# Reading a basic, strand-edged surface: a minibinder against an SprT-like protein

The target is the SprT-like domain-containing protein from a Patescibacteria group bacterium. SprT-like domains typically carry an HExxH zinc-binding motif, here H77, E78 and H81 of the target.

Target sequence: MRTQEEIIKNLFPHICKILKVEGLHFRPMRRVGEINTKKSYAVGRINLKTKTITLDLYTPKKREPKKISSILRVLAHEIAHIQKPPYYQKYGGRLIIRKHYPRFYKQVNKNIEVMKGDRVVGKYFRLIKN

The site poses a mixed chemical problem. The target strand V43 to N47 offers backbone groups that want partners. Around it lie nonpolar patches (V43, V74, V108, I112) and many basic residues (R45, K66, K67, R73, K99). A binder has to pair with the strand, cover the nonpolar patches and answer the positive charge, all at once.

The starting binder, 69 residues long, ran a strand along the target strand and set two helices against the neighbouring surface.

Starting binder: QPESGFRRKDFEEYWRWVARENRMSPAELQRIRDLYDEFRAAGVDMVDAAFAAGKRGAAEARRRQREQQ

Computed backbone of the complex, before any changes:
């Protein structure tokens, strides 16, 4: 029986191929203790310098295995940061970094649709259980 | 700084984008938030619920707009 980590590790190279991205690395998020779900907490992140995507494979409160579809949606979001990178915008005398802009969100949706349409990856969006 | 995260607060930014793309009213955007709460109460995973709420709310808005043409 494969764990969430093994499933994502096995899918990751194929997902990068169908989304046409290179040089990305996957790591599971290592958390100690219960997460306070009433405060902001990350379910995934990307380090753009190292191209490392870190995903939380477990639910915030009970720390149960997440549905694979949920993990894949977060992955689609983090990969979009490579495809539609943050950019600087001048506002008067200062620079503002923009990370989550309209074309970024459009890319996230495209990534999810590509995943859903793929024979191997798409099945996880149709599963009732992991 | 090169690092970016995906957090619960990012759902609101996503939903606002959905609303703009589909020319949704503030009431229709509020419908997305209500749908999210309903999905969560039904046990749907947080991220799945966020995307399902956006998709369902947009579909409802598009249907309403077609009925008014």

Every structure and every change in binding described here was computed with a prediction model, not measured in the lab. Each variant was compared with the parent sequence, meaning the best design up to that point.

## R7M/V47L/D48H

In the parent sequence, binder R7 lay against target Y41 and A42, and V47 covered R73 and V74. D48 hydrogen-bonded to S69 and formed a salt bridge with R73. Carrying R7M/V47L/D48H, the binder was predicted to form a far weaker interaction with the target than the parent sequence did, so the parent was kept. The model could not place these three residues with confidence, so there are no new contacts to read. Losing the negative charge opposite R73 may have contributed, but the three edits cannot be separated.

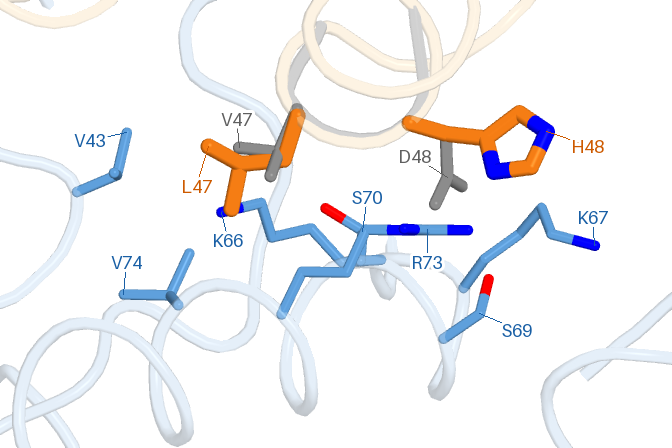
Binder edits V47L and D48H near target S69, S70, R73 and V74, laid onto the parent's pose, with the old side chains gray, the new ones orange and the target's residues blue. Here and below, any dashes link polar atoms that lie close in one sampled model; some don't hold up in repeat predictions, and the text doesn't count them.

## S4L

Binder S4 sat on the strand, its backbone paired with that of target I46 and its side chain hydrogen-bonded to H81. The S4L variant showed better predicted binding, and the edit was carried forward. L4 kept the backbone pairing and spread over I46, L48, H81, P86 and K99. The hydrogen bond to H81 was gone, as were P2's contact with K49 and a backbone hydrogen bond from E3 to K99. The likely reason for the gain is that leucine, larger and nonpolar, covers more of this surface than serine can.

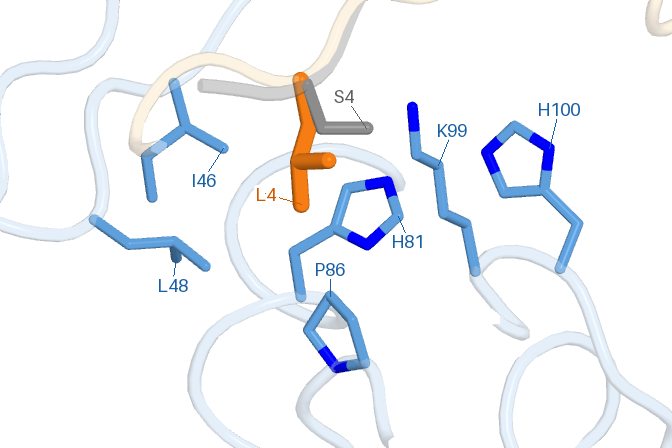
Binder edit S4L beside target I46, L48, H81, P86 and K99.

## E13K

Binder E13, on the first helix, hydrogen-bonded to target Y105. It seemed from the prediction that the E13K variant would bind the target far less strongly than the parent sequence, which therefore stayed in place. The whole binder shifted, leaving K13 against T37. E3 lost its salt bridge with R45, and both R7 and M46 came away from Y41. The contacts show what the shift cost, but not why a single edit on this helix set it off.

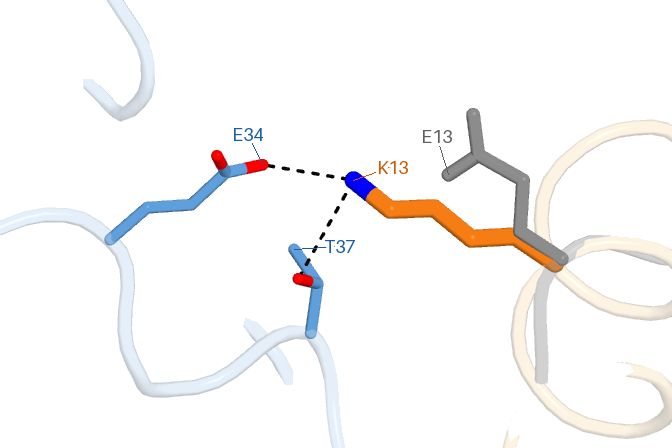
Binder edit E13K near target E34 and T37, with the old binder laid onto the new pose.

## P2T/R8Q/M46D

Binder P2 shared a backbone pairing with target L48, R8 only brushed Y41, and M46 rested on Y41. The binder bearing P2T/R8Q/M46D was predicted to engage the target more tightly than the parent sequence did, and all three edits were carried forward. T2 kept its pairing and touched K49. Q8 now paired backbone to backbone with Y41, while D46 hydrogen-bonded to Y41 and formed a salt bridge with K66. Nearby, R7 and K9 each gained a hydrogen bond to S40. An acid facing K66 plausibly helped, though the edits were never tested apart.

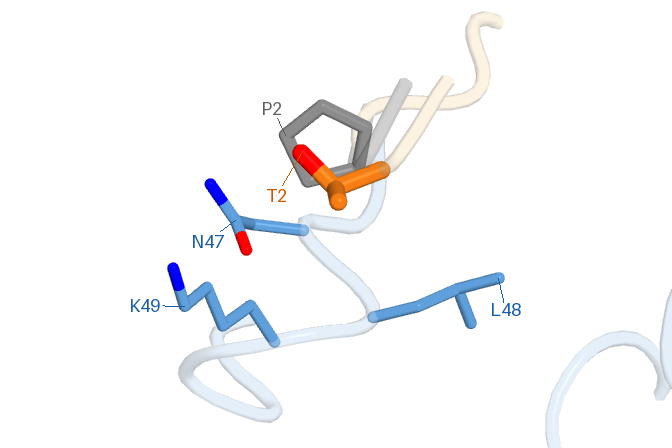
Binder edit P2T beside target N47, L48 and K49.

## G5E

Binder G5, with no side chain to offer, made only glancing contact with target G44, R45, E78 and H100. Carrying G5E, the binder was predicted to form a stronger interaction with the target than the parent sequence did, and the edit was carried forward. E5 now lay along R45. The probable reason is charge: an acid suits an arginine that glycine could not engage.

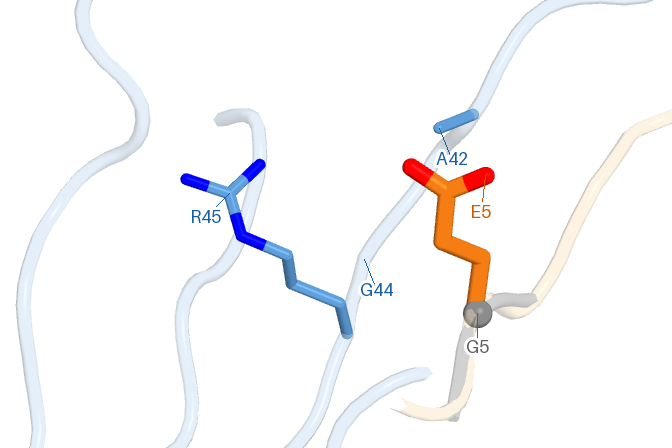
Binder edit G5E beside target A42, G44 and R45.

## Q1H/E3W/V47G

Binder Q1 had no steady contact with the target. E3 formed a salt bridge with R45 and touched N47, and V47 covered V43, R73 and V74. The Q1H/E3W/V47G variant showed poorer predicted binding, and the parent sequence was retained. H1 still found no steady partner. W3 lay on R45, I46 and N47, while E5 took over the salt bridge with R45. G47 offered only a backbone hydrogen bond to S70, and D45 lost its packing against K67 and S70. The missing nonpolar side chain at 47 is a likely cause, but the other edits may share the blame.

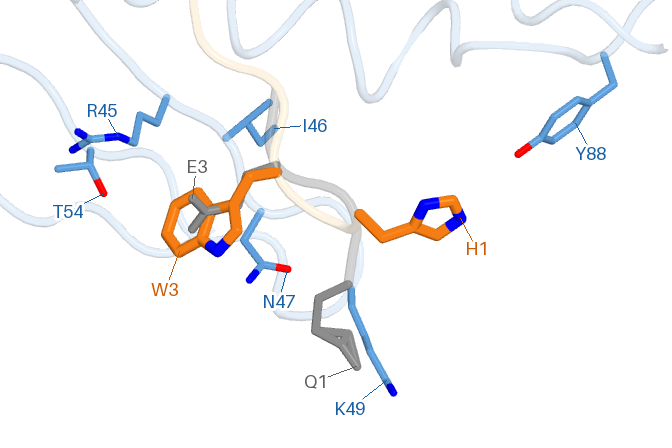
Binder edits Q1H and E3W near target R45, I46, N47 and K49.

## D45Q

Binder D45, in the loop before the last helix, hydrogen-bonded to the backbone of target K67 and packed against K67 and S70. It seemed from the prediction that the D45Q variant would bind the target far less strongly than the parent sequence, which was kept. Q45 preserved the hydrogen bond and reached T59, K66 and K67, but D48 lost its contacts with S69 and the backbone of S70, and E13 lost its hydrogen bond to Y105. Glutamine is neutral, so the missing negative charge beside two lysines is a reasonable suspect, although the contacts alone hardly account for so large a drop.

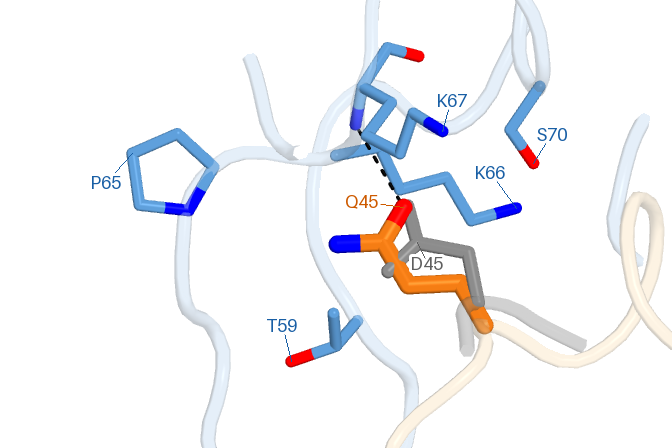
Binder edit D45Q near target T59, K66, K67 and S70.

## E13R

In the parent sequence, binder E13 hydrogen-bonded to target H100 and Y105 and packed against both. The binder bearing E13R was predicted to engage the target about as tightly as the parent sequence did, and the parent was left unchanged. R13 barely reached H100 or Y105. This suggests that E13's own contacts add little. It also means that reversed charge alone cannot explain the fall seen with E13K, which was tried in an earlier parent.

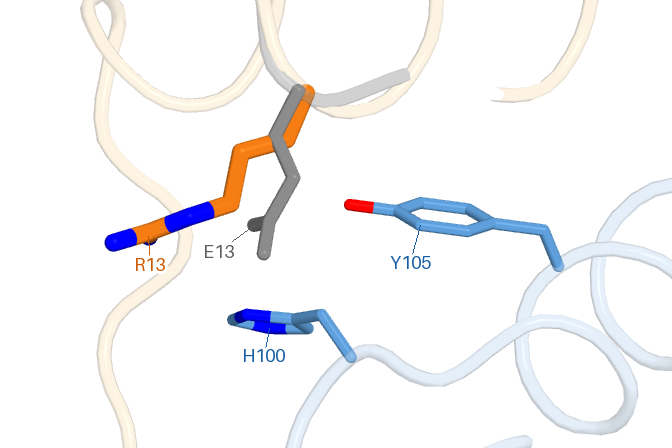
Binder edit E13R beside target H100 and Y105.

## Q1E/L4H/Q8E

Binder Q1 still lacked a steady contact, L4 covered target I46, L48, H81, P86 and K99, and Q8 paired with the backbone of Y41. Carrying Q1E/L4H/Q8E, the binder was predicted to form a weaker interaction with the target than the parent sequence did, so none of the edits was kept. E1 touched nothing steadily and E8 repeated Q8's contacts. H4 held its backbone pairing but no longer packed on I46 or H81. The more polar histidine probably suits this nonpolar spot less well than leucine, although the edits were made together.

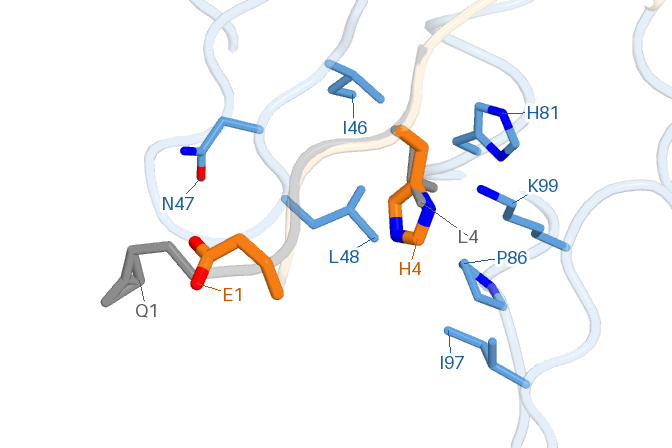
Binder edits L4H and Q1E near target I46, L48, H81, P86 and K99.

## R7E/D46E/F51L

Binder R7 hydrogen-bonded to the backbone of target S40 and lay on Y41 and A42. D46 held Y41 and K66, and F51 filled the space between R73, V108 and I112. The R7E/D46E/F51L variant showed far poorer predicted binding, and the parent sequence stood. E7 kept similar contacts and E46 kept the salt bridge with K66, but the hydrogen bond to Y41 disappeared. L51 touched only R73, and W17 came away from K106 and N109. Leucine's smaller, non-aromatic side chain may fill the space at 51 poorly, but the edits' effects cannot be divided.

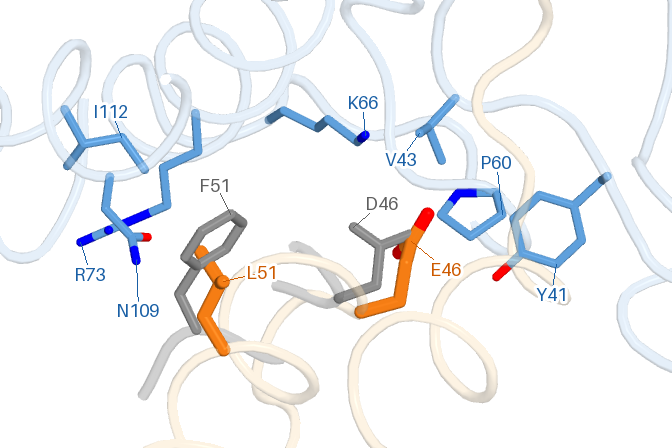
Binder edits D46E and F51L near target Y41, K66, R73 and I112.

## F6L/Y14H/V47I

Binder F6 paired with the backbones of target V43 and G44 while its ring covered V43, V74 and H77. Y14 rested on Y105, and V47 on V43, R73 and V74. It seemed from the prediction that the F6L/Y14H/V47I variant would bind the target far less strongly than the parent sequence, which was retained. The edited residues could not be placed reliably. Loss of the large aromatic ring at 6 is one plausible cause, but nothing here separates it from the other two edits.

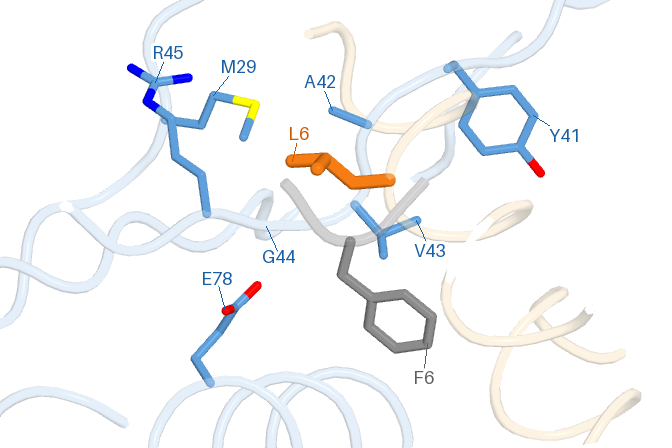
Binder edit F6L near target V43, G44 and E78, laid onto the parent's pose.

## E3P/Y14L/D46R

Binder E3 held target R45 by a salt bridge, Y14 packed on Y105, and D46 bound Y41 and K66. The binder bearing E3P/Y14L/D46R was predicted to engage the target far less tightly than the parent sequence did, and the parent was kept. P3 still touched R45 and L14 still touched Y105, but R46 barely met Y41 and P60. T2 lost its backbone pairing with L48, and K9 its hydrogen bond to S40. Placing a positive charge near K66 probably hurt, with an uncertain share due to the other edits.

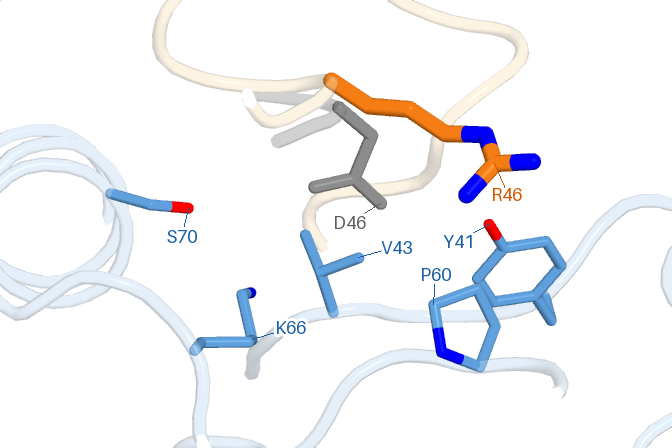
Binder edit D46R near target Y41, P60 and K66.

## E13D/F51Y/A52V

Binder E13 contacted target H100 and Y105, F51 packed on R73, V108 and I112, and A52 touched N130. Carrying E13D/F51Y/A52V, the binder was predicted to form an interaction with the target that roughly matched that of the parent sequence, which was not replaced. D13 kept only its packing on Y105, Y51 held all three of F51's partners, and V52 merely grazed I128 and N130. W17 gained a hydrogen bond to the backbone of P102. Tyrosine keeps an aromatic ring, which probably explains why position 51 changed so little.

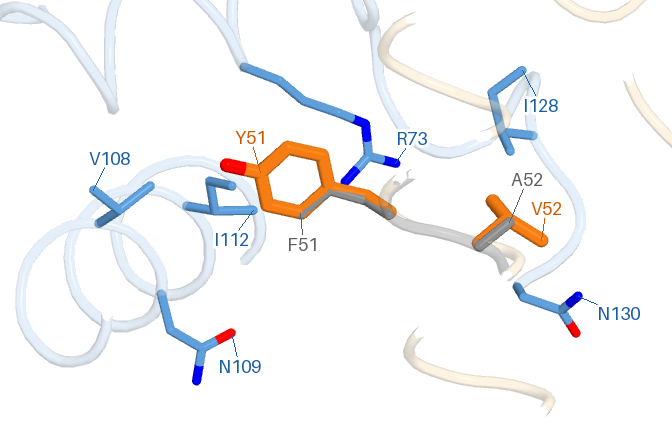
Binder edits F51Y and A52V near target R73, V108, I112 and N130.

## R7L

Binder R7 hydrogen-bonded to the backbone of target S40 and packed on Y41 and A42. The R7L variant showed poorer predicted binding, and the parent sequence was kept. L7 touched only A42, and neighbouring E5 lost its packing on R45. Leucine's side chain cannot form the hydrogen bond to S40, which probably accounts for part of the loss.

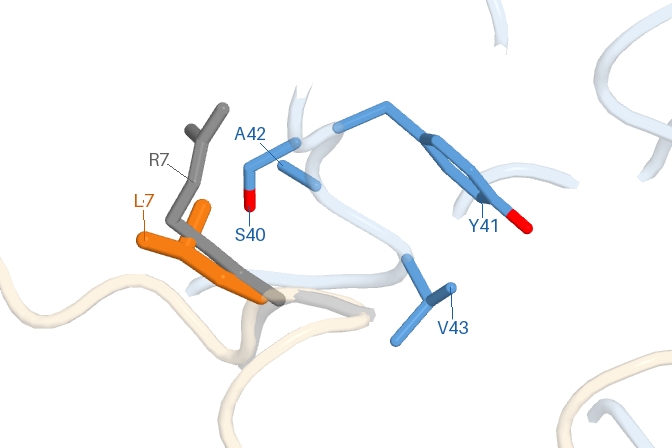
Binder edit R7L near target S40, Y41 and A42.

## E5I/F6T/D46I

Binder E5 lay on target R45, F6 covered V43, V74 and H77, and D46 bound Y41 and K66. It seemed from the prediction that the E5I/F6T/D46I variant would bind the target far less strongly than the parent sequence, so the parent remained. Again the model gave no trustworthy placement for the edited residues. The edits removed two acids from a basic surface, which may have weakened the fit, but F6T could matter as much.

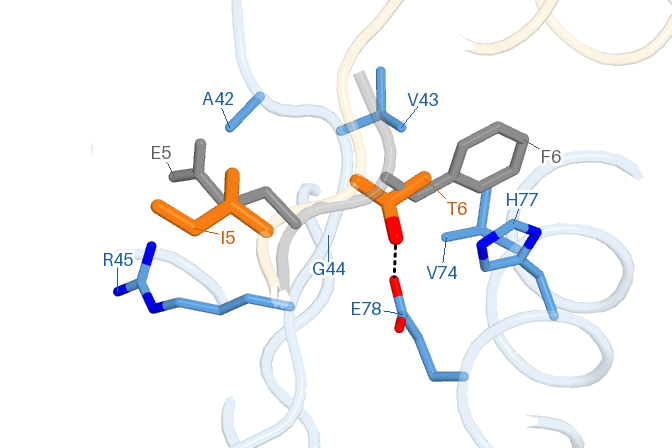
Binder edits E5I and F6T near target V43, R45, V74 and H77.

## Q8E/E13T/F51Y

Binder Q8 paired with the backbone of target Y41, E13 contacted H100 and Y105, and F51 packed on R73, V108 and I112. The binder bearing Q8E/E13T/F51Y was predicted to engage the target about as tightly as the parent sequence did, and the parent was not replaced. E8 matched Q8's contacts, T13 kept Y105, and Y51 kept R73 and I112. W17 gained a hydrogen bond to the backbone of P102, while E3 lost its salt bridge with R45. The pairing at 8 runs through the backbone, which probably makes its side chain easy to exchange.

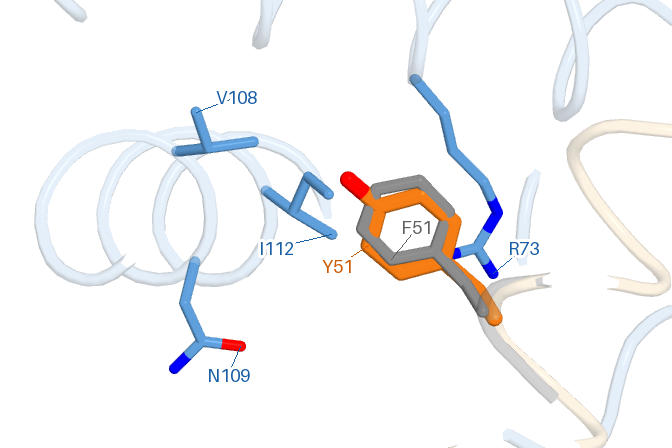
Binder edit F51Y near target R73, V108 and I112.

## The final design

The best design was the parent sequence that emerged from G5E. It carries P2T, S4L, G5E, R8Q and M46D, and its predicted binding is far better than the starting binder's.

Final binder: QTELEFRQKDFEEYWRWVARENRMSPAELQRIRDLYDEFRAAGVDDVDAAFAAGKRGAAEARRRQREQQ

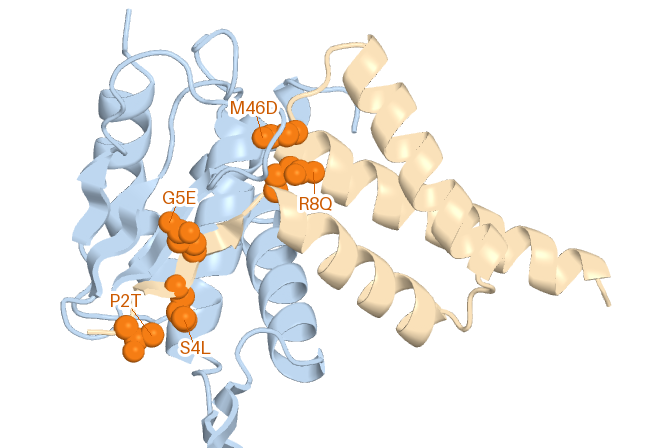
The whole final complex, with the target pale blue, the binder pale orange and the side chains that differ from the start shown as orange spheres.

## What this target wants from a binder

The predictions favor a binder strand, residues 2 to 8, that pairs with the target's backbone from Y41 to L48. Within it, position 4 wants a sizeable nonpolar side chain: leucine did better than serine, and histidine appeared in a weaker combination. Position 5 favors an acid near R45. Position 7 favors arginine over leucine. Phenylalanine at 6 covers V43, V74 and H77, and both combinations that replaced it fared far worse, though neither tested it alone.

On the last helix and the loop before it, acids suit the basic surface. Aspartate at 45 is the best supported, since D45Q alone was costly. Aspartates at 46 and 48 face K66 and R73, but the evidence there comes only from combined edits. Position 47 probably needs a nonpolar side chain, and 51 an aromatic one, where tyrosine seems to serve as well as phenylalanine.

Other positions look more forgiving. Glutamate can probably replace glutamine at 8, and position 13 accepted arginine, and also aspartate or threonine in combinations, yet lysine there was predicted to be very harmful for reasons the contacts leave open. The predictions advise against giving up acids near K66, K67 and R73, and against shrinking or removing the side chains that cover the nonpolar patches.